# Mutating a Minibinder Against a DksA/TraR Zinc Finger Protein

The target was a bacterial zinc finger DksA/TraR C4-type domain-containing protein.

Target sequence: MSVDSPTHLTDGQLGALRDEIDRQLAKLQRSMRVTNEALRPVELDQTAVGRLSRIDLLQNQGLTRNLHQREQISLALLLEALKKMEAGAYGVCTACGSHIPFERLFVFPETPDCAACG

Starting binder sequence: SEDDEEAEKDLEELDEKVEKAKKSEDKEGGIDEIVKFLKKKLEKYKEAKKKNPKKIKRRIRLLLKYMRDILDQFGDERIKELIEEMIEVITQ

Co-folded model of the target and the binder:
């Protein structure tokens, strides 16, 4: 079912926001290729490798997993924002229903919420 | 123009601090310098907006794009708070 277009954003503003979403998706996809490669299982010869090397690896895997989780959340938000644009529902706070100002969307085009709710 | 040159110098200084923080063994100290710079800019722009709101809003929008990239790189909550404050300045 089609939803009404957001009335507080002009066509020019929506175009600029779509360009920004596309930019952030490309950046995110490049970052996720790096974190996915860093998270590949590494076979370690524990009998030949010192304890410090194993500790460093486990610490790096923990930091990389935290980054990867944030990347997955960002990806989901950006994809949902695109779906909302296609449906004409972009720029409406999911918590209170108010219009999210262009100035906030310009910085956080993926945000589902206004400043008061987010 | 002199206005454009000042804005470019501010962004160049910010970029230098970001590159320094990325290379520093003292990551928190590098981020502290970025936060200090941004806090000074926020206060300067709040005052300057009173005299020339259209020009200052344009400068803040440009700065905000840089601040978002910095937030993505470092994830620091103080940078996020400064972004929210800068957005509020240009929304009023």
């Amino acid at each position: 079912m089609s939803v009404d277009s957001p009335t507080h954003l002009t066509d020019g503003q929506l175009g600029a926001l779509r360009d920004e979403i596309d930019r952030q998706l490309a950046k995110l996809q490049r970052s996720m290729r790096v974190t996915n490669e860093a998270l590949r299982p590494v076979e370690l010869d524990q009998t030949a490798v010192g304890r410090l090397s194993r500790i460093d690896l486990l610490q790096n895997q923990g930091l990389t997993r935290n980054l990867h989780q944030r990347e997955q959340i960002s990806l989901a938000l950006l994809l949902e924002a695109l779906k909302k644009m296609e449906a004409g529902a972009y720029g409406v706070c999911t918590a209170c229903g108010s219009h999210i100002p262009f100035e906030r969307l310009f910085v956080f085009p993926e945000t589902p919420d206004c400043a008061a709710c987010g | 123009s002199e206005d454009d040159e000042e804005a470019e110098k501010d962004l160049e200084e910010l970029d230098e601090k970001v590159e320094k923080a990325k290379k520093s063994e003292d990551k928190e100290g590098g981020i502290d310098e970025i936060v200090k710079f941004l806090k000074k800019k926020l206060e300067k722009y709040k005052e300057a907006k009173k005299k020339n709101p259209k020009k200052i809003k344009r400068r803040i929008r440009l700065l905000l794009k840089y601040m978002r990239d910095i937030l993505d790189q470092f994830g620091d909550e103080r940078i996020k708070e400064l972004i929210e404050e800068m957005i509020e300045v240009i929304t009023q």

All structures and binding effects described here were computed, and would need to be confirmed by experiment.

## 1. Variant K27I

With K27I, the binder was predicted to bind the target more tightly. The lysine, in binder helix 2, had made no lasting contact, whereas isoleucine packed against target L63. Binder D72 also gained a backbone hydrogen bond with target R70. Pairing two nonpolar side chains probably extended the buried surface, and this variant became the working design.

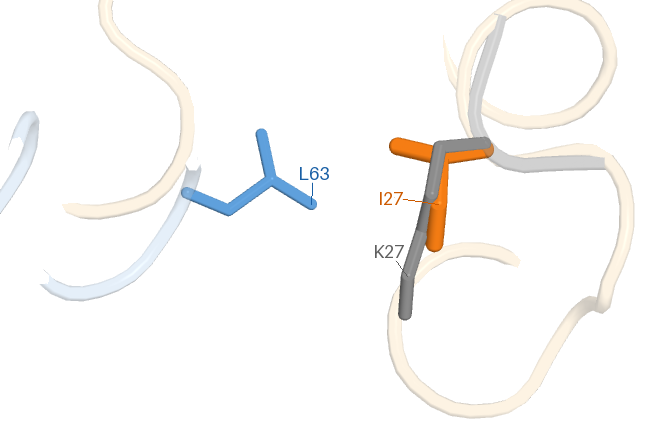
K27I near target L63, with the earlier binder laid onto the new pose, the old side chain gray, the new one orange and target residues blue. Here and below, any dashes link polar atoms that lie close in one sampled model; the discussion ignores those that don't recur across predictions.

## 2. Variant D69E, I83D, T91S

Introduced together, D69E, I83D and T91S were a large setback for predicted binding. Binder D69 had formed a salt bridge with target K27, I83 had rested on target F108, and T91 had grazed target E103. The variant could not be placed reliably on the target. A charge at position 83, beside an aromatic ring, was a plausible cause, although the mutations were not separated here.

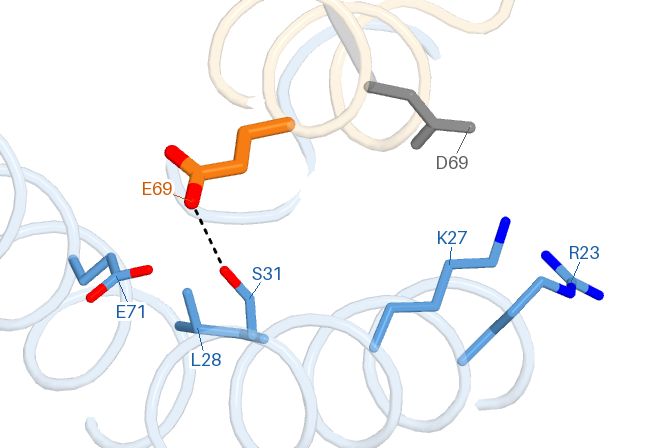
D69E with target R23, K27, L28, S31 and E71.

## 3. Variant L71T

In the case of L71T, modelled binding suffered greatly. The leucine in binder helix 3 had packed against target F108, while threonine only brushed target R70. Binder R68 also lost its hydrogen bond to target Q24. The shorter, more polar side chain probably could not cover the aromatic ring.

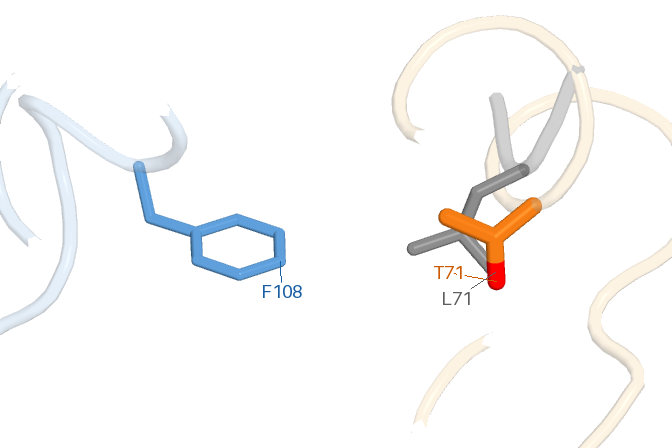
L71T with target F108.

## 4. Variant L71I, I87T, T91V

L71I, I87T and T91V: a far worse binder in the prediction. Binder L71 had contacted target F108, and I87, in helix 4, had lain against target E103, R104, V107 and F108, while T91 had been peripheral. No dependable complex emerged. Reshaping one nonpolar contact and making another polar may have undone the packing around F108, but no single mutation could be blamed.

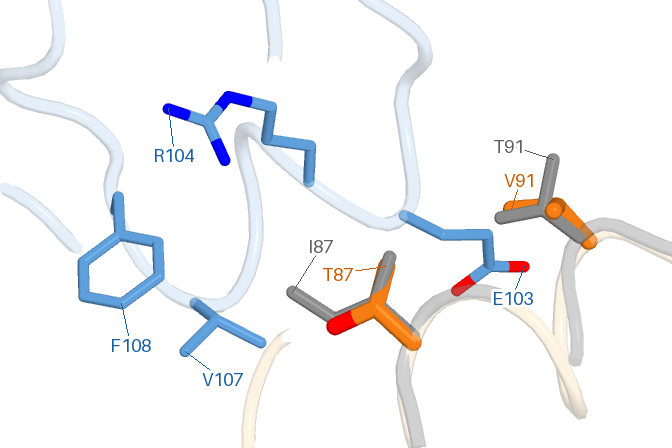
I87T and T91V laid onto the earlier design's pose, with target E103, R104, V107 and F108.

## 5. Variant E84D

With E84D, the binder was expected to bind about as tightly as before. Both glutamate and aspartate at this helix 4 position formed a salt bridge with target R104, so the charge pair apparently tolerated a shorter side chain. The working design kept E84.

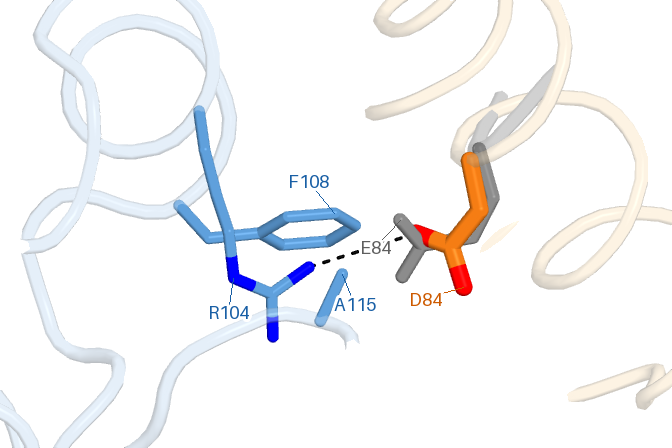
E84D with target R104, F108 and A115.

## 6. Variant I83V

Introduced into this binder, I83V was a neutral change for computed binding. Valine preserved the contact between helix 4 and target F108, suggesting that a slightly smaller nonpolar residue sufficed. The mutation was not carried forward.

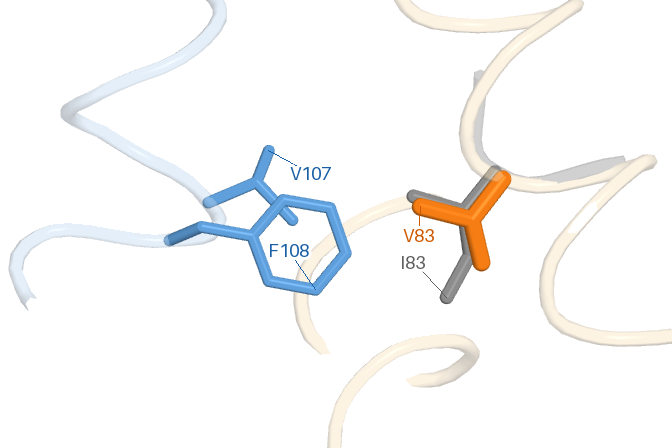
I83V with target V107 and F108.

## 7. Variant R68P

With R68P, predicted binding suffered severely. From binder helix 3, arginine had hydrogen-bonded to target Q24 and the V107 backbone, packed against F108 and formed a salt bridge with E110. The variant had no credible bound arrangement. Proline cannot supply those polar interactions and tends to break helices, and either effect could have contributed.

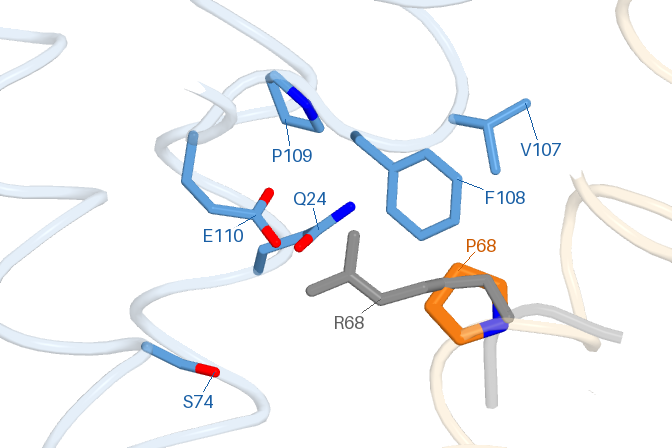
R68P laid onto the earlier design's pose, with target Q24, V107, F108 and E110.

## 8. Variant D69S, G75K, I90L

D69S, G75K and I90L gave a much worse predicted binder. Previously, binder D69 had paired with target K27, the loop residue G75 had skimmed target R70, and I90 had leaned on target E103. The new complex was too uncertain to interpret. Possible causes included removal of the charge pair, a lysine close to the positive R70, and altered packing along helix 4.

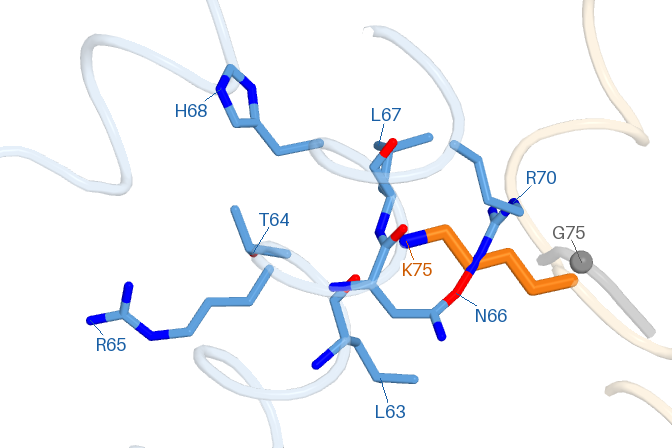
G75K laid onto the earlier design's pose, with target residues including L63, L67 and R70.

## 9. Variant R68K, E84D, T91L

With R68K, E84D and T91L, the binder was predicted to bind more tightly. Binder K68 kept the hydrogen bond to target Q24, the salt bridge with E110 and the contact with F108, and it packed against V107 in place of bonding to its backbone. Binder D84 still paired with target R104. Where T91 had scarcely reached target E103, leucine packed against both P101 and E103. Meanwhile, binder K65 lost a salt bridge with target E20 and its contact with F106.

The added nonpolar packing at position 91 was a reasonable explanation, since E84D alone had been neutral, but it could not be separated from the effect of R68K. All three mutations joined K27I in the working design.

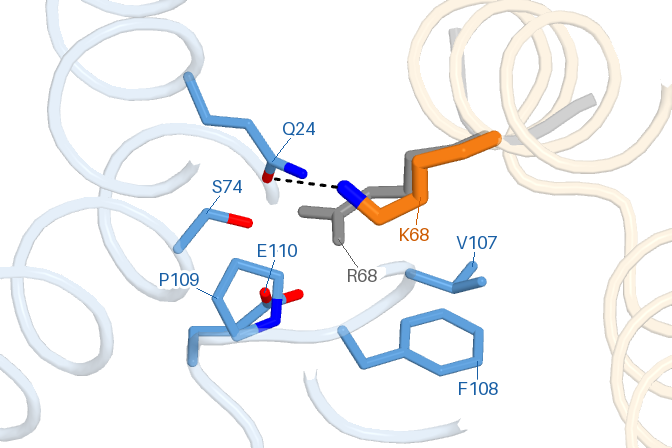
R68K with target Q24, V107, F108 and E110.

## 10. Variant K80R

Introduced into the new working design, K80R was neutral for predicted binding. The arginine in helix 4 added a contact with target F108 but, like lysine, left a positive charge near target R104. The extra contact brought no evident benefit, and K80 was retained.

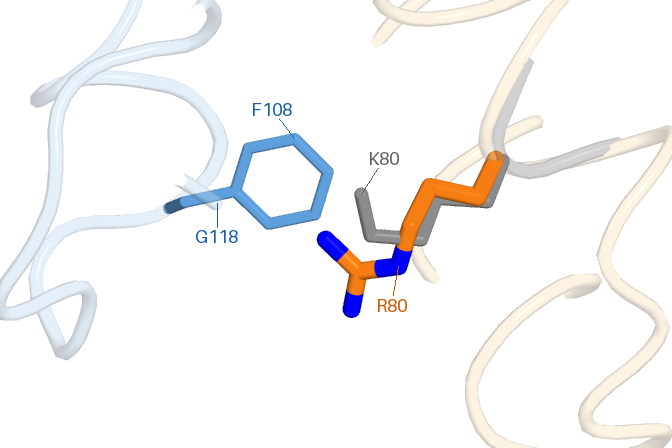
K80R with target F108 and G118.

## 11. Variant K22L, R61L, K80R

In the case of K22L, R61L and K80R, computed binding suffered. Binder K22, in helix 1, had lacked a stable partner, whereas leucine packed against target R54, L57 and L58 and made a backbone hydrogen bond with Q61. Binder D15, K23 and S24 gained contacts with target R54, L57 and Q61, respectively. Binder position 61 remained marginal, and R80 stayed near the like-charged target R104. These contacts did not explain the decline, and the variant was set aside despite its broader interface.

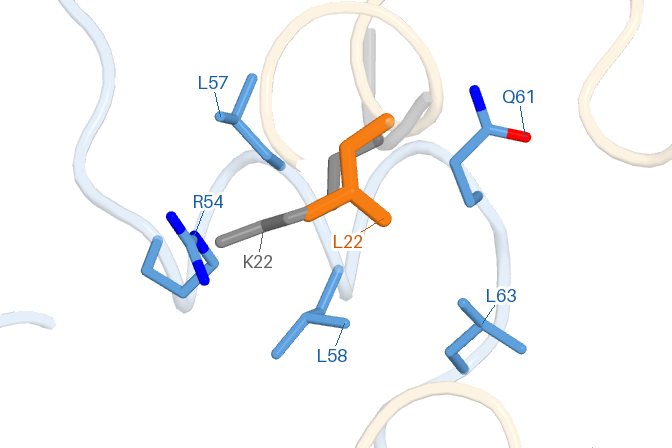
K22L with target R54, L57, L58 and Q61, the earlier binder laid onto the new pose.

## 12. Variant Q73L

Q73L: essentially no change in modelled binding. Both residues at this helix 3 position made a backbone hydrogen bond with target R70, an interaction that presumably did not depend on the binder's side chain. The working design kept Q73.

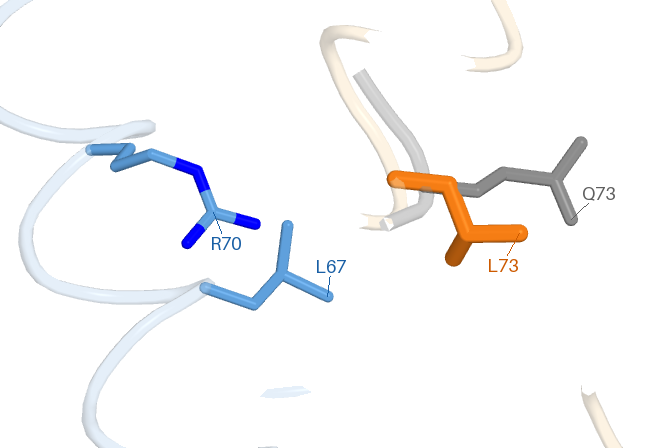
Q73L with target L67 and R70.

## 13. Variant L64F

With L64F, the binder was predicted to bind far less tightly. Leucine in helix 3 had fitted against target V107, and with phenylalanine no reliable placement was found. Since both residues are hydrophobic, the larger, rigid ring was probably a poor fit for the available space.

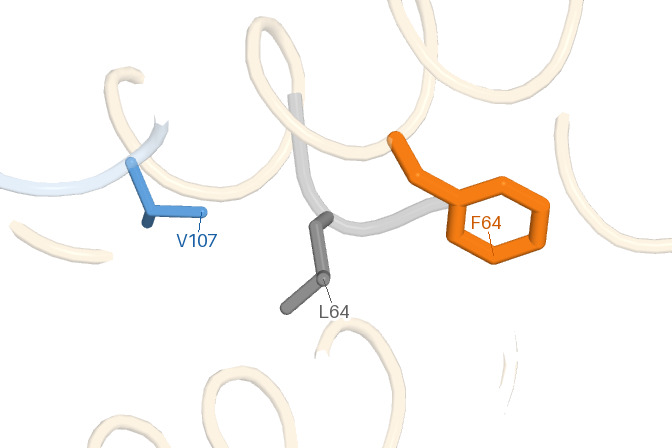
L64F laid onto the earlier design's pose, with target V107.

## 14. Variant K9E

Introduced into this binder, K9E made little difference to expected binding. Neither residue at this helix 1 position held a contact with the target, which likely explained why reversing the charge was tolerated. The mutation was not kept.

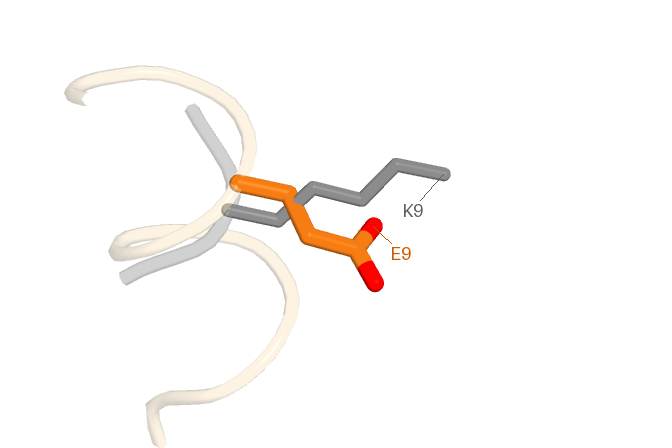
K9E, with no target residue close enough to be drawn.

## 15. Variant G75W

Under G75W, predicted binding suffered. The loop glycine had only grazed target R70. Tryptophan packed against that arginine, but binder D72 lost its backbone hydrogen bond with it. The bulky ring may have displaced R70, or the loop may have needed the conformational freedom of glycine.

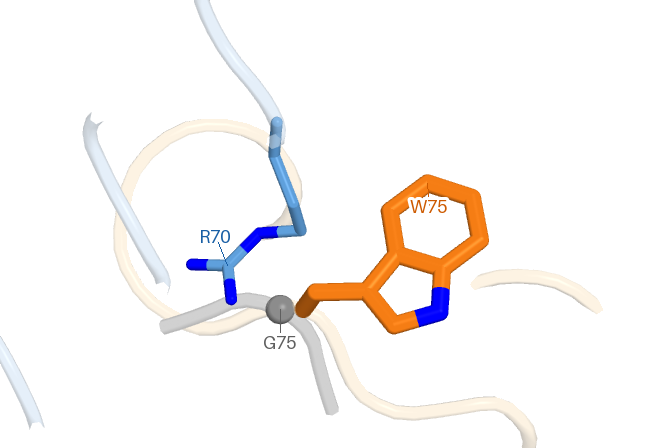
G75W with target R70.

## 16. Variant K68V

K68V: a far worse binder by computation. The lysine had engaged target Q24, V107, F108 and E110, and the valine variant yielded no trustworthy complex. Together with R68P, this suggested that binder position 68 needed a long, positively charged side chain to reach its polar partners.

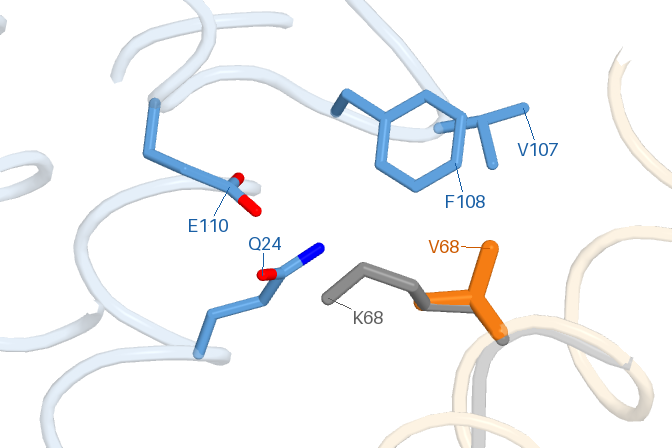
K68V laid onto the earlier design's pose, with target Q24, V107, F108 and E110.

## 17. Variant D69E

With D69E, the binder was modelled to bind about as tightly as the working design. Glutamate preserved the salt bridge with target K27 and also packed against it, while binder K65 regained its contact with target F106. D69 was retained. This tolerance hinted that the loss in variant 2 arose from its other mutations, although the working design had since changed.

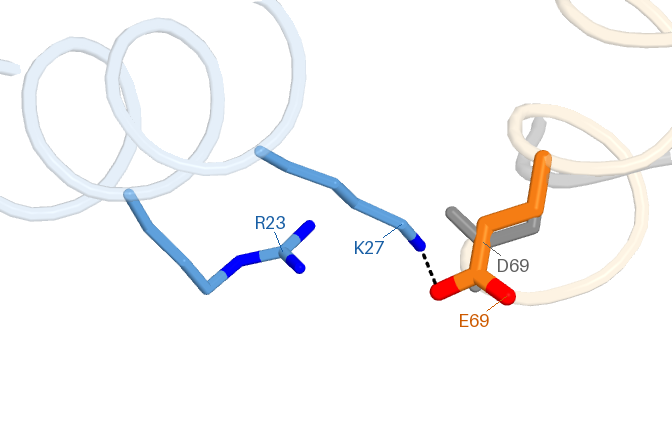
D69E with target R23 and K27.

## 18. Variant F74D

Introduced into this binder, F74D was a major setback for predicted binding. Both residues at this helix 3 position made only glancing contact with target R70, yet the binder shifted on the target. Binder D69, L71 and D72 lost their interactions with target K27, F108 and R70, respectively. The phenylalanine may have supported the binder's own packing and so held the helix in position.

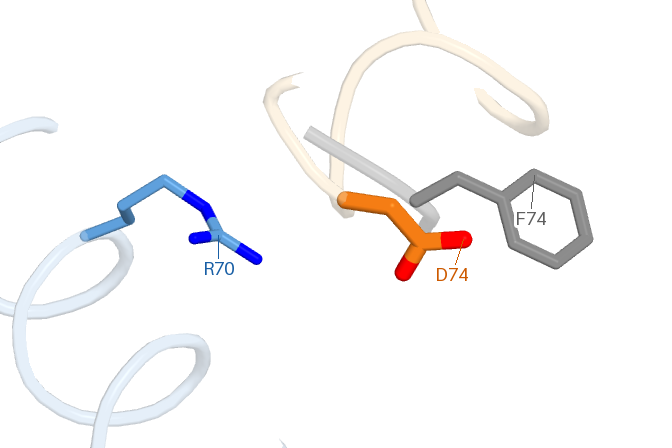
F74D with target R70.

## The final design

The best design overall was variant 9, which carried K27I, R68K, E84D and T91L. It was predicted to bind better than the starting binder, and its interface was modelled with confidence.

Final binder sequence: SEDDEEAEKDLEELDEKVEKAKKSEDIEGGIDEIVKFLKKKLEKYKEAKKKNPKKIKRRIRLLLKYMKDILDQFGDERIKELIDEMIEVILQ

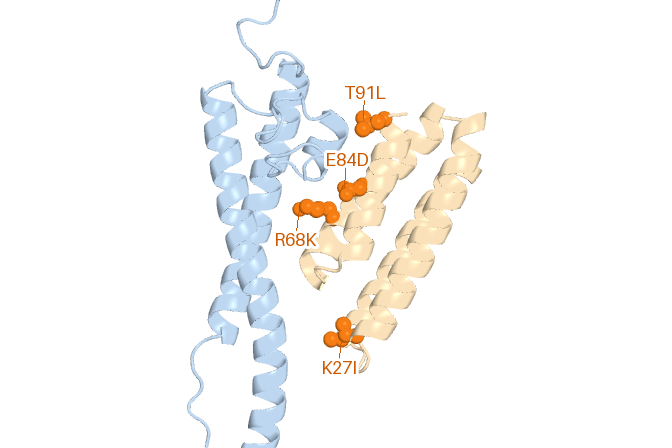
The whole final complex, with the target pale blue, the binder pale orange and the side chains changed by K27I, R68K, E84D and T91L as orange spheres.

## What the target wanted from a binder

The predictions favored an aliphatic surface on binder helices 3 and 4, with L64, L71, I83 and I87 covering target V107 and F108. Valine also served at position 83. At the edges, they favored isoleucine at binder position 27, against target L63. The best design also placed I90 and L91 against target E103, with L91 reaching P101, although neither position was tested alone.

Around this patch, the predictions favored complementary charges: lysine or arginine at binder position 68 for target Q24 and E110, and either acidic residue at positions 69 and 84 for target K27 and R104.

The binder changes they disfavored were an aromatic ring at 64, proline or valine at 68, threonine at 71, aspartate at 74 and tryptophan at 75. Polar residues at 83 and 87 were also suspect, but appeared only alongside other mutations. Additional contacts did not by themselves ensure better predicted binding, and both improvements left the central packing and the main charge pairs at binder positions 68, 69 and 84 in place.